Client: My target is an AraC family ligand binding domain-containing protein from Streptomyces: MTAVPADPSPPPGQMIVGRFDQMPPYAVNRPRGADSWLFTWTTGGAGLLRQGAARARANPGDLVVLGPGVPQHYAVAPGAGHWAFWWAHCQPRASWTAWLRPYETGDRLYALPAALDGIRVRADAAFRRILADARWTG

The starting nanobody is: EVQLQESGGGLVQAGGSLRLSCAASGSLSDIIRAGWYRQAPGKQREVVAVIVRSGHTIYVDSVKGRFTISRDNAKNTVYLQMNSLKPEDTAVYYCNVQLNSPDGTEEWGKGTLVTVSS

Predicted structure:
């Protein structure tokens, strides 16, 4: 089985952001995990994200976060045809870490569904702010 | 494969209460999340309430304080208690479960109609 090579992790203290719309066989495999936190916000299709023994399907509107240091794999979800999502590799703020705790499904995988109590609005604003700031990441 | 069957919908006057049930044909003890969604005529399906694996519950703002999602793993059932119903809550309500499975299996019920009259 051949997966697309994993994206490089950012250097410590940096933020790398982007937007993908990928089709099979797009996949990322990091057997020792990433050096940073990965935030994903799905806008179309679906993704399947795995970390350790934990996994989650990401549907449009879902925020799925992967903490560092745990073997991870993510790909277009079976049957979805494509996966469109925004992503950021970064360190979380302290308030985000506390906020994420109730949504952990295991092994530092956090699955936050679209209907959060203001979290969707907050996440959307944060991603828009991150993307605006990303033109000067460095 | 898990099959989901909703019940408890019907006609109710504004200010009234209903309890929706979603019975699963299999175990719900190992899920990523379960939830209730609704679709009003001419509108997109929207999420109403979600209960995640940890038991933490999440609500859309328009129902917060009025609706309560819960689950009973012994009965393989997810509930939505709906209090202080408003005409704008009129919709078909759907149960959804995302199972902890290798392929990310997601199951939907067929829906139950809730009509809230003034």
């Amino acid at each position: 089985m051949t997966a697309v090579p994993a994206d490089p992790s950012p250097p410590p203290g940096q933020m790398i952001v982007g937007r993908f719309d990928q089709m099979p066989p797009y996949a990322v495999n990091r057997p020792r995990g990433a050096d940073s936190w990965l935030f994903t916000w799905t806008t179309g299709g679906a993704g399947l994200l795995r970390q350790g023994a934990a996994r989650a399907r990401a549907n449009p509107g879902d925020l799925v976060v992967l903490g560092p240091g745990v073997p991870q794999h993510y790909a277009v979800a079976p049957g979805a045809g494509h996966w469109a999502f925004w992503w950021a590799h970064c360190q979380p703020r302290a308030s985000w870490t506390a906020w994420l705790r109730p949504y952990e499904t295991g092994d530092r995988l956090y699955a936050l569904p679209a209907a959060l109590d203001g979290i969707r609005v907050r996440a959307d604003a944060a991603f828009r702010r991150i993307l605006a700031d990303a033109r000067w990441t460095g | 494969e898990v099959q989901l069957q909703e019940s408890g919908g019907g006609l109710v006057q504004a200010g009234g209460s209903l309890r929706l049930s979603c019975a699963a044909s299999g175990s719900l003890s190992d899920i990523i999340r379960a939830g209730w969604y609704r679709q009003a005529p001419g509108k997109q399906r929207e999420v109403v309430a979600v209960i995640v694996r940890s038991g933490h519950t999440i609500y859309v703002d328009s129902v917060k304080g009025r609706f309560t999602i819960s689950r009973d793993n012994a009965k393989n059932t997810v509930y939505l208690q709906m209090n202080s119903l408003k005409p704008e809550d009129t919709a078909v309500y759907y149960c959804n479960v995302q199972l902890n499975s290798p392929d990310g299996t997601e199951e939907w019920g067929k829906g139950t109609l809730v009509t809230v009259s003034s």

How does it sit on the target?

Consultant: Every structure and binding outcome here is predicted, with nothing measured. Numbering runs sequentially along each chain, not by an antibody scheme.

The binder's CDR2 lays V50, H56 and I58 on a largely nonpolar patch around target Y103 and P113. In CDR1, I32 touches target T105 and R33 forms a salt bridge with target D62. In CDR3, Q98 and E106 engage target R57. Each step mutates the template, meaning the best design so far.

Client: Would I32H, R53Y and I58V tighten or loosen the grip on the target?

Consultant: Neither, by the prediction, so the template stays. Binder H32 and Y53 rest against target T105 as their predecessors do. The shorter V58 keeps target Y103, P113 and A115 but no longer reaches L116. Added packing elsewhere, such as binder V47 against target A114, may offset that loss.

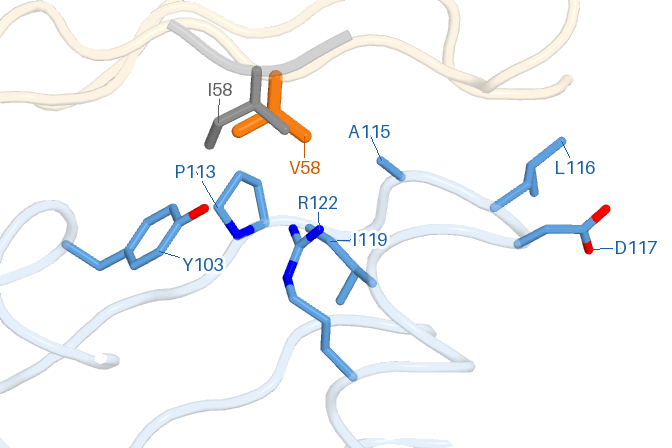
Binder I58V near target Y103, P113, A115 and L116, with the old side chain gray, the new one orange and target residues blue. These views use one predicted model apiece and draw its polar contacts as dashes; the description keeps to bonds found in a majority of the models.

Client: Is the R33Y, D103Y and G104A variant worse at binding than the template?

Consultant: No, it is predicted to be better, and it becomes the template. Binder Y33 gives up the salt bridge to target D62 but stays against P113. Binder positions 103 and 104, which only graze the surface beforehand, now settle onto it: Y103 on target P78, and A104 on target A56 and R57. An aromatic ring and a methyl group plausibly add useful nonpolar contact, though the three mutations arrive together and none can take sole credit.

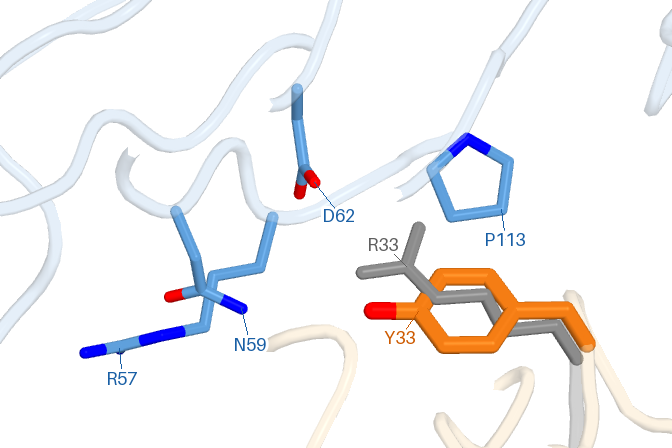
Binder R33Y with target R57, N59, D62 and P113.

Client: Does the H56G variant still hold onto the target as well as before?

Consultant: Yes, and even better in the model, so it is carried forward. The histidine packs against target P102 and Y103 and hydrogen-bonds to the latter. Glycine instead makes a backbone-to-backbone hydrogen bond with target P102, while the binder's T57 backbone bonds to target Y103 and its S54 to the target's E104 backbone. Removing the side chain probably lets CDR2 lie close enough for its main chain to pair with the target.

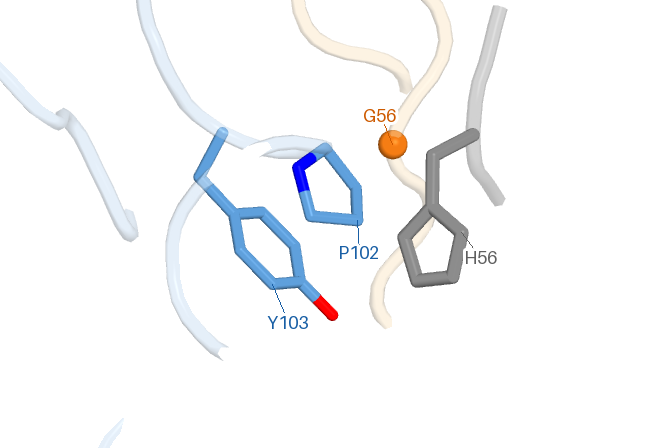
Binder H56G beside target P102 and Y103.

Client: Would V52L, A104G and E106T tighten or loosen the grip?

Consultant: Loosen it, according to the prediction, so they are dropped. Binder L52 adds target P102 to its contact with Y103, but the pose shifts. G104 lacks the methyl group that rests on target A56 and R57, and T106 loses the glutamate's hold on target R57 and N59. Weaker CDR3 anchoring is a plausible cause, although the larger leucine may also move the binder.

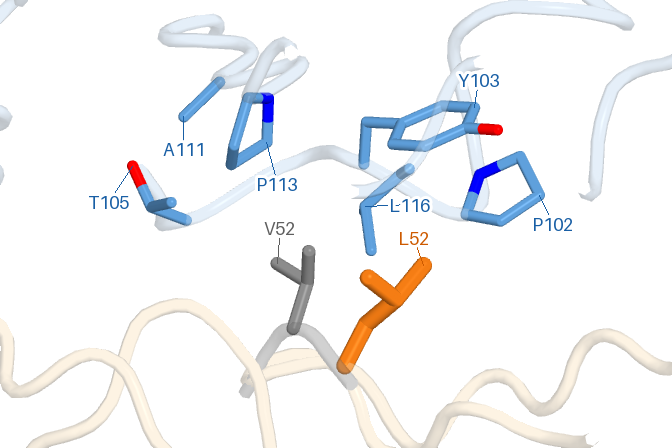
Binder V52L with target P102, Y103, T105 and P113.

Client: Is the binder's P102E variant worse than the template?

Consultant: No, its computed binding is equivalent, and the template keeps proline. Either residue hydrogen-bonds to target R50 through its backbone, and the new negative charge finds no salt bridge despite the nearby arginines.

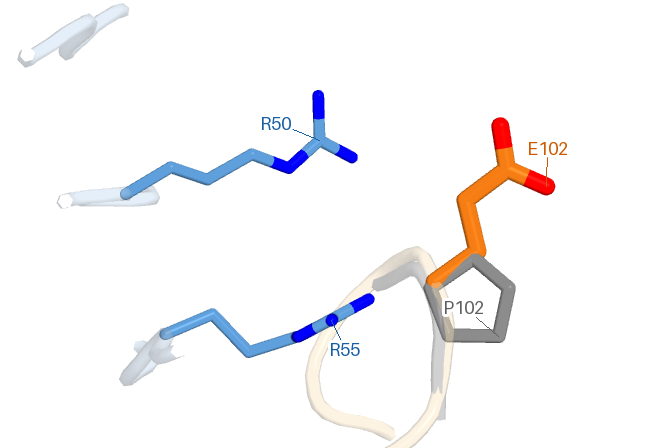
Binder P102E near target R50 and R55.

Client: With I32V, I58D and E106T, does the binder still hold on as well?

Consultant: No, it is predicted to hold far less well, and no reliable pose emerges. In the template, I32 touches target R55 and A56, E106 holds target R57 and N59, and I58 nestles among target Y103, L112, P113 and I119. Putting a charged aspartate in that hydrophobic patch is probably costly, but the other mutations may contribute.

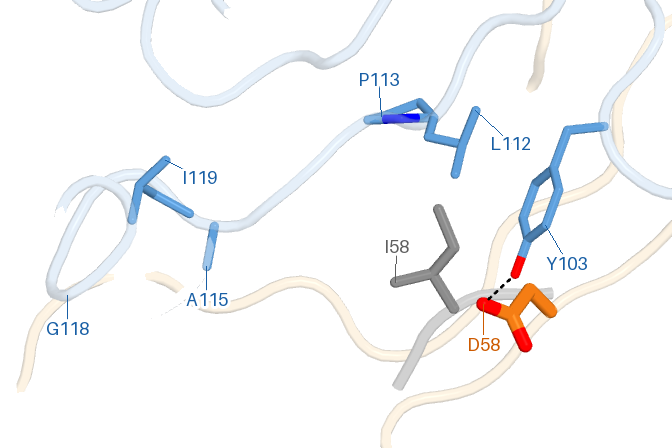
Binder I58D with target Y103, L112, P113 and I119.

Client: Would I32V, Q98N and P102E make the grip tighter or looser?

Consultant: Much looser in the prediction, which cannot place the binder with confidence. P102E is neutral alone, so suspicion falls on the other two or on the combination. Binder Q98 packs against target R57 and hydrogen-bonds to its backbone, and asparagine, one carbon shorter, may not reach. Valine likewise offers less to target R55 and A56.

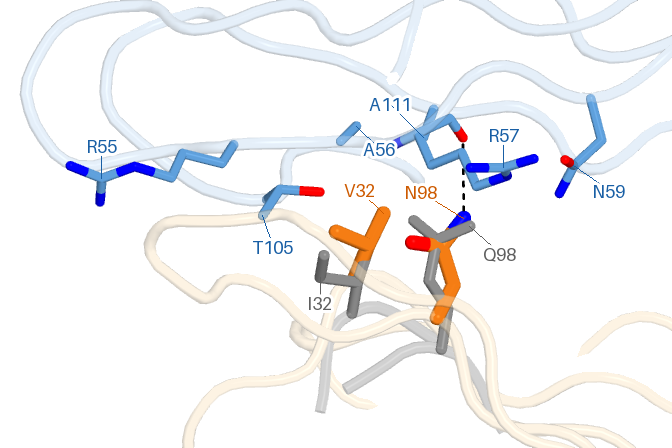
Binder I32V and Q98N with target R55, A56, R57 and N59.

Client: Does P102N make the binder worse than the template?

Consultant: Yes, its predicted binding is worse, so proline stays. The backbone hydrogen bond to target R50 survives, just as it does with glutamate, and the contacts do not explain the difference.

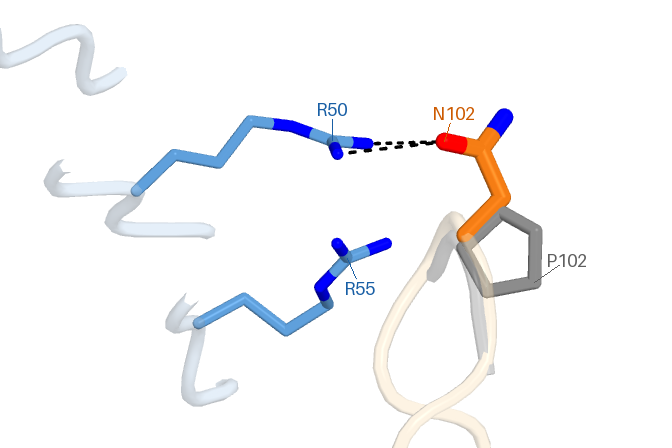
Binder P102N near target R50 and R55.

Client: Does the I32P, S101N and A104Q variant keep its hold on the target?

Consultant: No, the modelled hold is far weaker, with no trustworthy pose to inspect. Proline may distort CDR1 where I32 meets target R55 and A56, and glutamine may crowd the spot where A104 meets target A56 and R57. Binder S101 only brushes target R55, and the part its replacement plays is unclear.

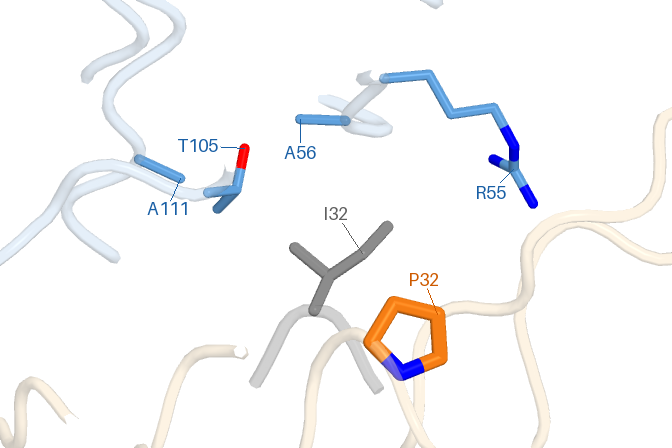
Binder I32P with target R55, A56, T105 and A111.

Client: Would V52I, R53D and S101R tighten or loosen things?

Consultant: The expected grip is far looser, and the binder has no settled placement. The template's V52 lies against target Y103 and its R53 against target T105. Aspartate at 53 could be repelled by target E104, and arginine at 101 by target R55, but both ideas are inferences from the old pose.

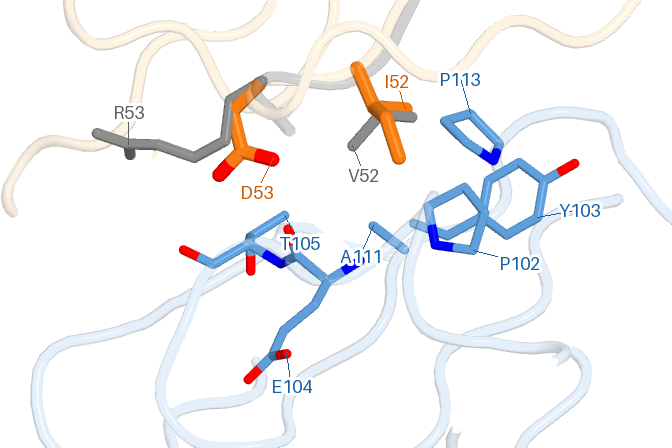
Binder V52I and R53D laid onto the template's pose, near target Y103, E104 and T105.

Client: Is A104L alone worse at binding than the template?

Consultant: Yes, far worse by prediction, leaving no dependable pose. Here a single mutation is responsible. Alanine fits against target A56 and R57, and leucine probably needs more room than that strand allows. Since glycine makes little contact there, the site seems suited to about a methyl group.

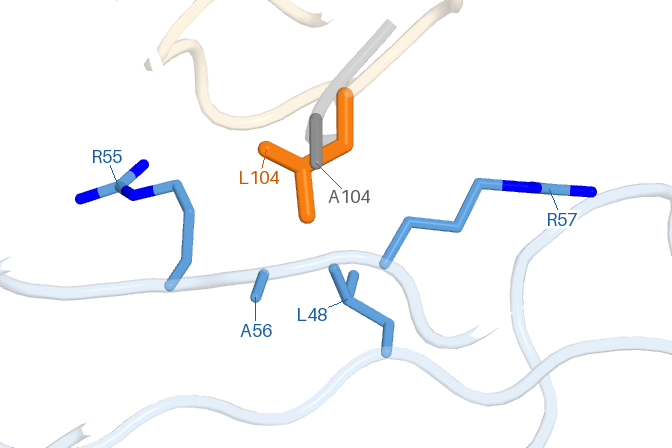
Binder A104L laid onto the template's pose, near target L48, R55, A56 and R57.

Client: Does the I58F, Q98W and S101K variant hold on as well as before?

Consultant: No, its computed hold is much poorer and its placement uncertain. Phenylalanine may overfill the isoleucine's site by target Y103 and P113. Tryptophan is unlikely to reproduce the glutamine's hydrogen bond to the target's R57 backbone, and lysine brings positive charge toward target R55. Their effects cannot be separated.

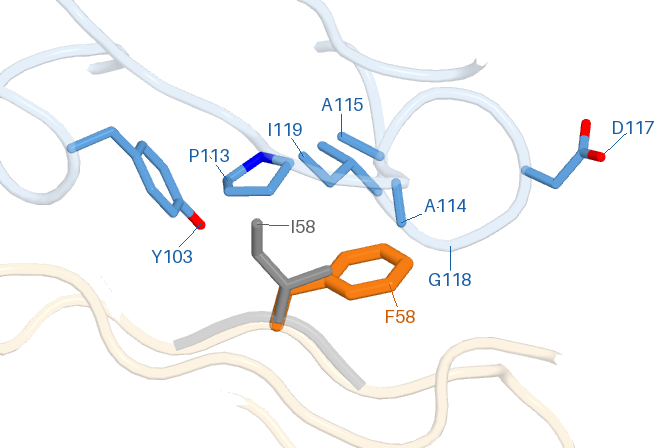
Binder I58F laid onto the template's pose, near target Y103, P113 and I119.

Client: Would I58L tighten or loosen the grip?

Consultant: Likely neither, the prediction says, and isoleucine stays. Leucine keeps target Y103 and L112 while losing P113 and I119. The patch appears to tolerate a differently branched hydrophobic side chain of the same size.

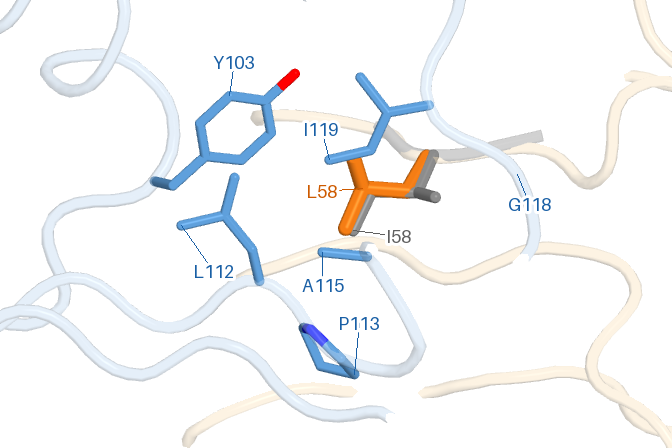
Binder I58L with target Y103, L112, P113 and I119.

Client: Is the Y33N, R53K and S54A variant worse at binding than the template?

Consultant: Yes, it is predicted to be far worse. Binder N33 still touches target P113, but K53 only skims target T105, where arginine packs. A54 rests against target P102 and E104 without the serine's hydrogen bonds to their backbones. Losing an aromatic ring, the arginine's packing and those bonds together may be too much.

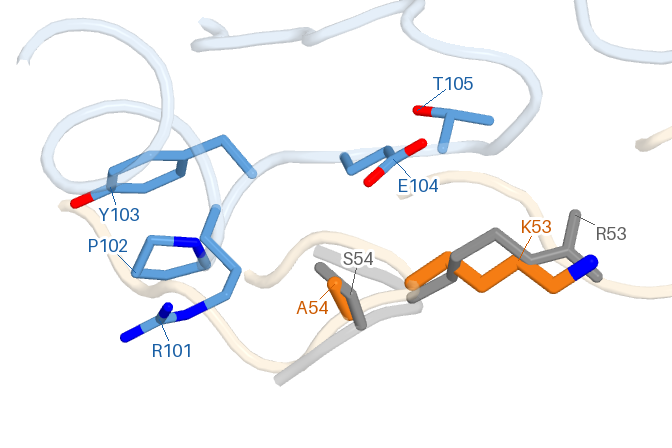
Binder S54A and R53K with target P102, E104 and T105.

Client: With I32V, S54Y and P102E, does the binder still hold on as well?

Consultant: Yes, and even better by prediction, making this the template. Binder V32 keeps target A56 but loses R55. Y54 trades the serine's hydrogen bonds for packing against target T105, so those bonds are not essential. E102 loses the backbone bond to target R50, while binder N100 gains a bond to the target's R55 backbone.

The tyrosine's broad face is a tempting explanation, but it is never tested alone. I32V and P102E also appear together in the far weaker modelled Q98N variant, which shows why a group's result cannot be pinned on every member.

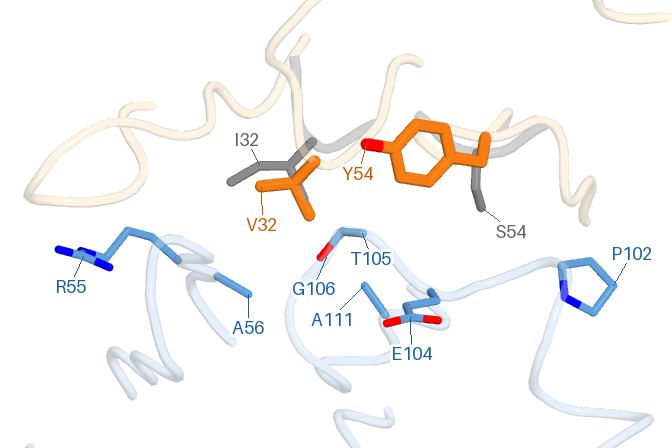
Binder S54Y and I32V with target R55, A56, P102, E104 and T105.

Client: Would I58D, Q98L and S101D tighten or loosen the grip?

Consultant: Loosen it greatly, in the prediction, with no credible pose, so the template stands. Aspartate again replaces the isoleucine among target Y103, L112, P113 and I119, and leucine's side chain cannot hydrogen-bond to the target's R57 backbone. Either could hurt. The effect of S101D, on the fringe by target R55, is unresolved.

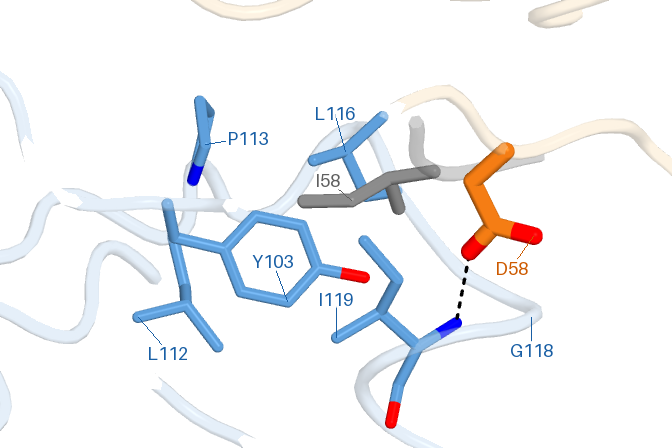
Binder I58D amid target Y103, L112, P113 and I119.

Client: Which design comes out best overall?

Consultant: The one carrying I32V, R33Y, S54Y, H56G, P102E, D103Y and G104A. It is predicted to bind far better than the start, with a confidently modelled interface. Its sequence is: EVQLQESGGGLVQAGGSLRLSCAASGSLSDIVYAGWYRQAPGKQREVVAVIVRYGGTIYVDSVKGRFTISRDNAKNTVYLQMNSLKPEDTAVYYCNVQLNSEYATEEWGKGTLVTVSS

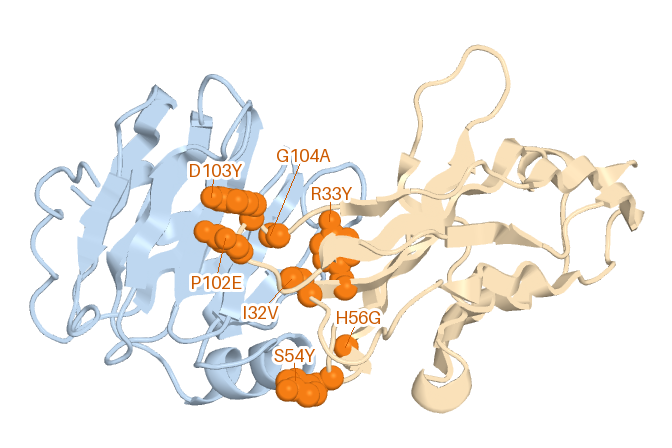
The whole final complex, with the target pale blue, the binder pale orange and side chains that differ from the start as orange spheres.

Client: So what does this target want from a binder?

Consultant: The predictions favor covering two areas. On the patch around target Y103, L112, P113 and I119, they favor a medium aliphatic side chain at binder 58, either isoleucine or leucine, supported by V47, V50, V52 and Y33. Glycine at binder 56 permits backbone pairing with target P102, while binder R53 and Y54 cover target T105.

Along target R55 to N59, they favor hydrogen bonds from binder Q98 and N100, an acidic E106 to pair with target R57, and a small alanine at 104. Binder V32 adds packing on target A56, and binder Y103 reaches target P78.

They disfavor leucine at binder 104 and asparagine at 102, each tested alone. Less certainly, because the evidence comes from combinations, they argue against aspartate at 58, proline at 32, and replacing Q98 or E106.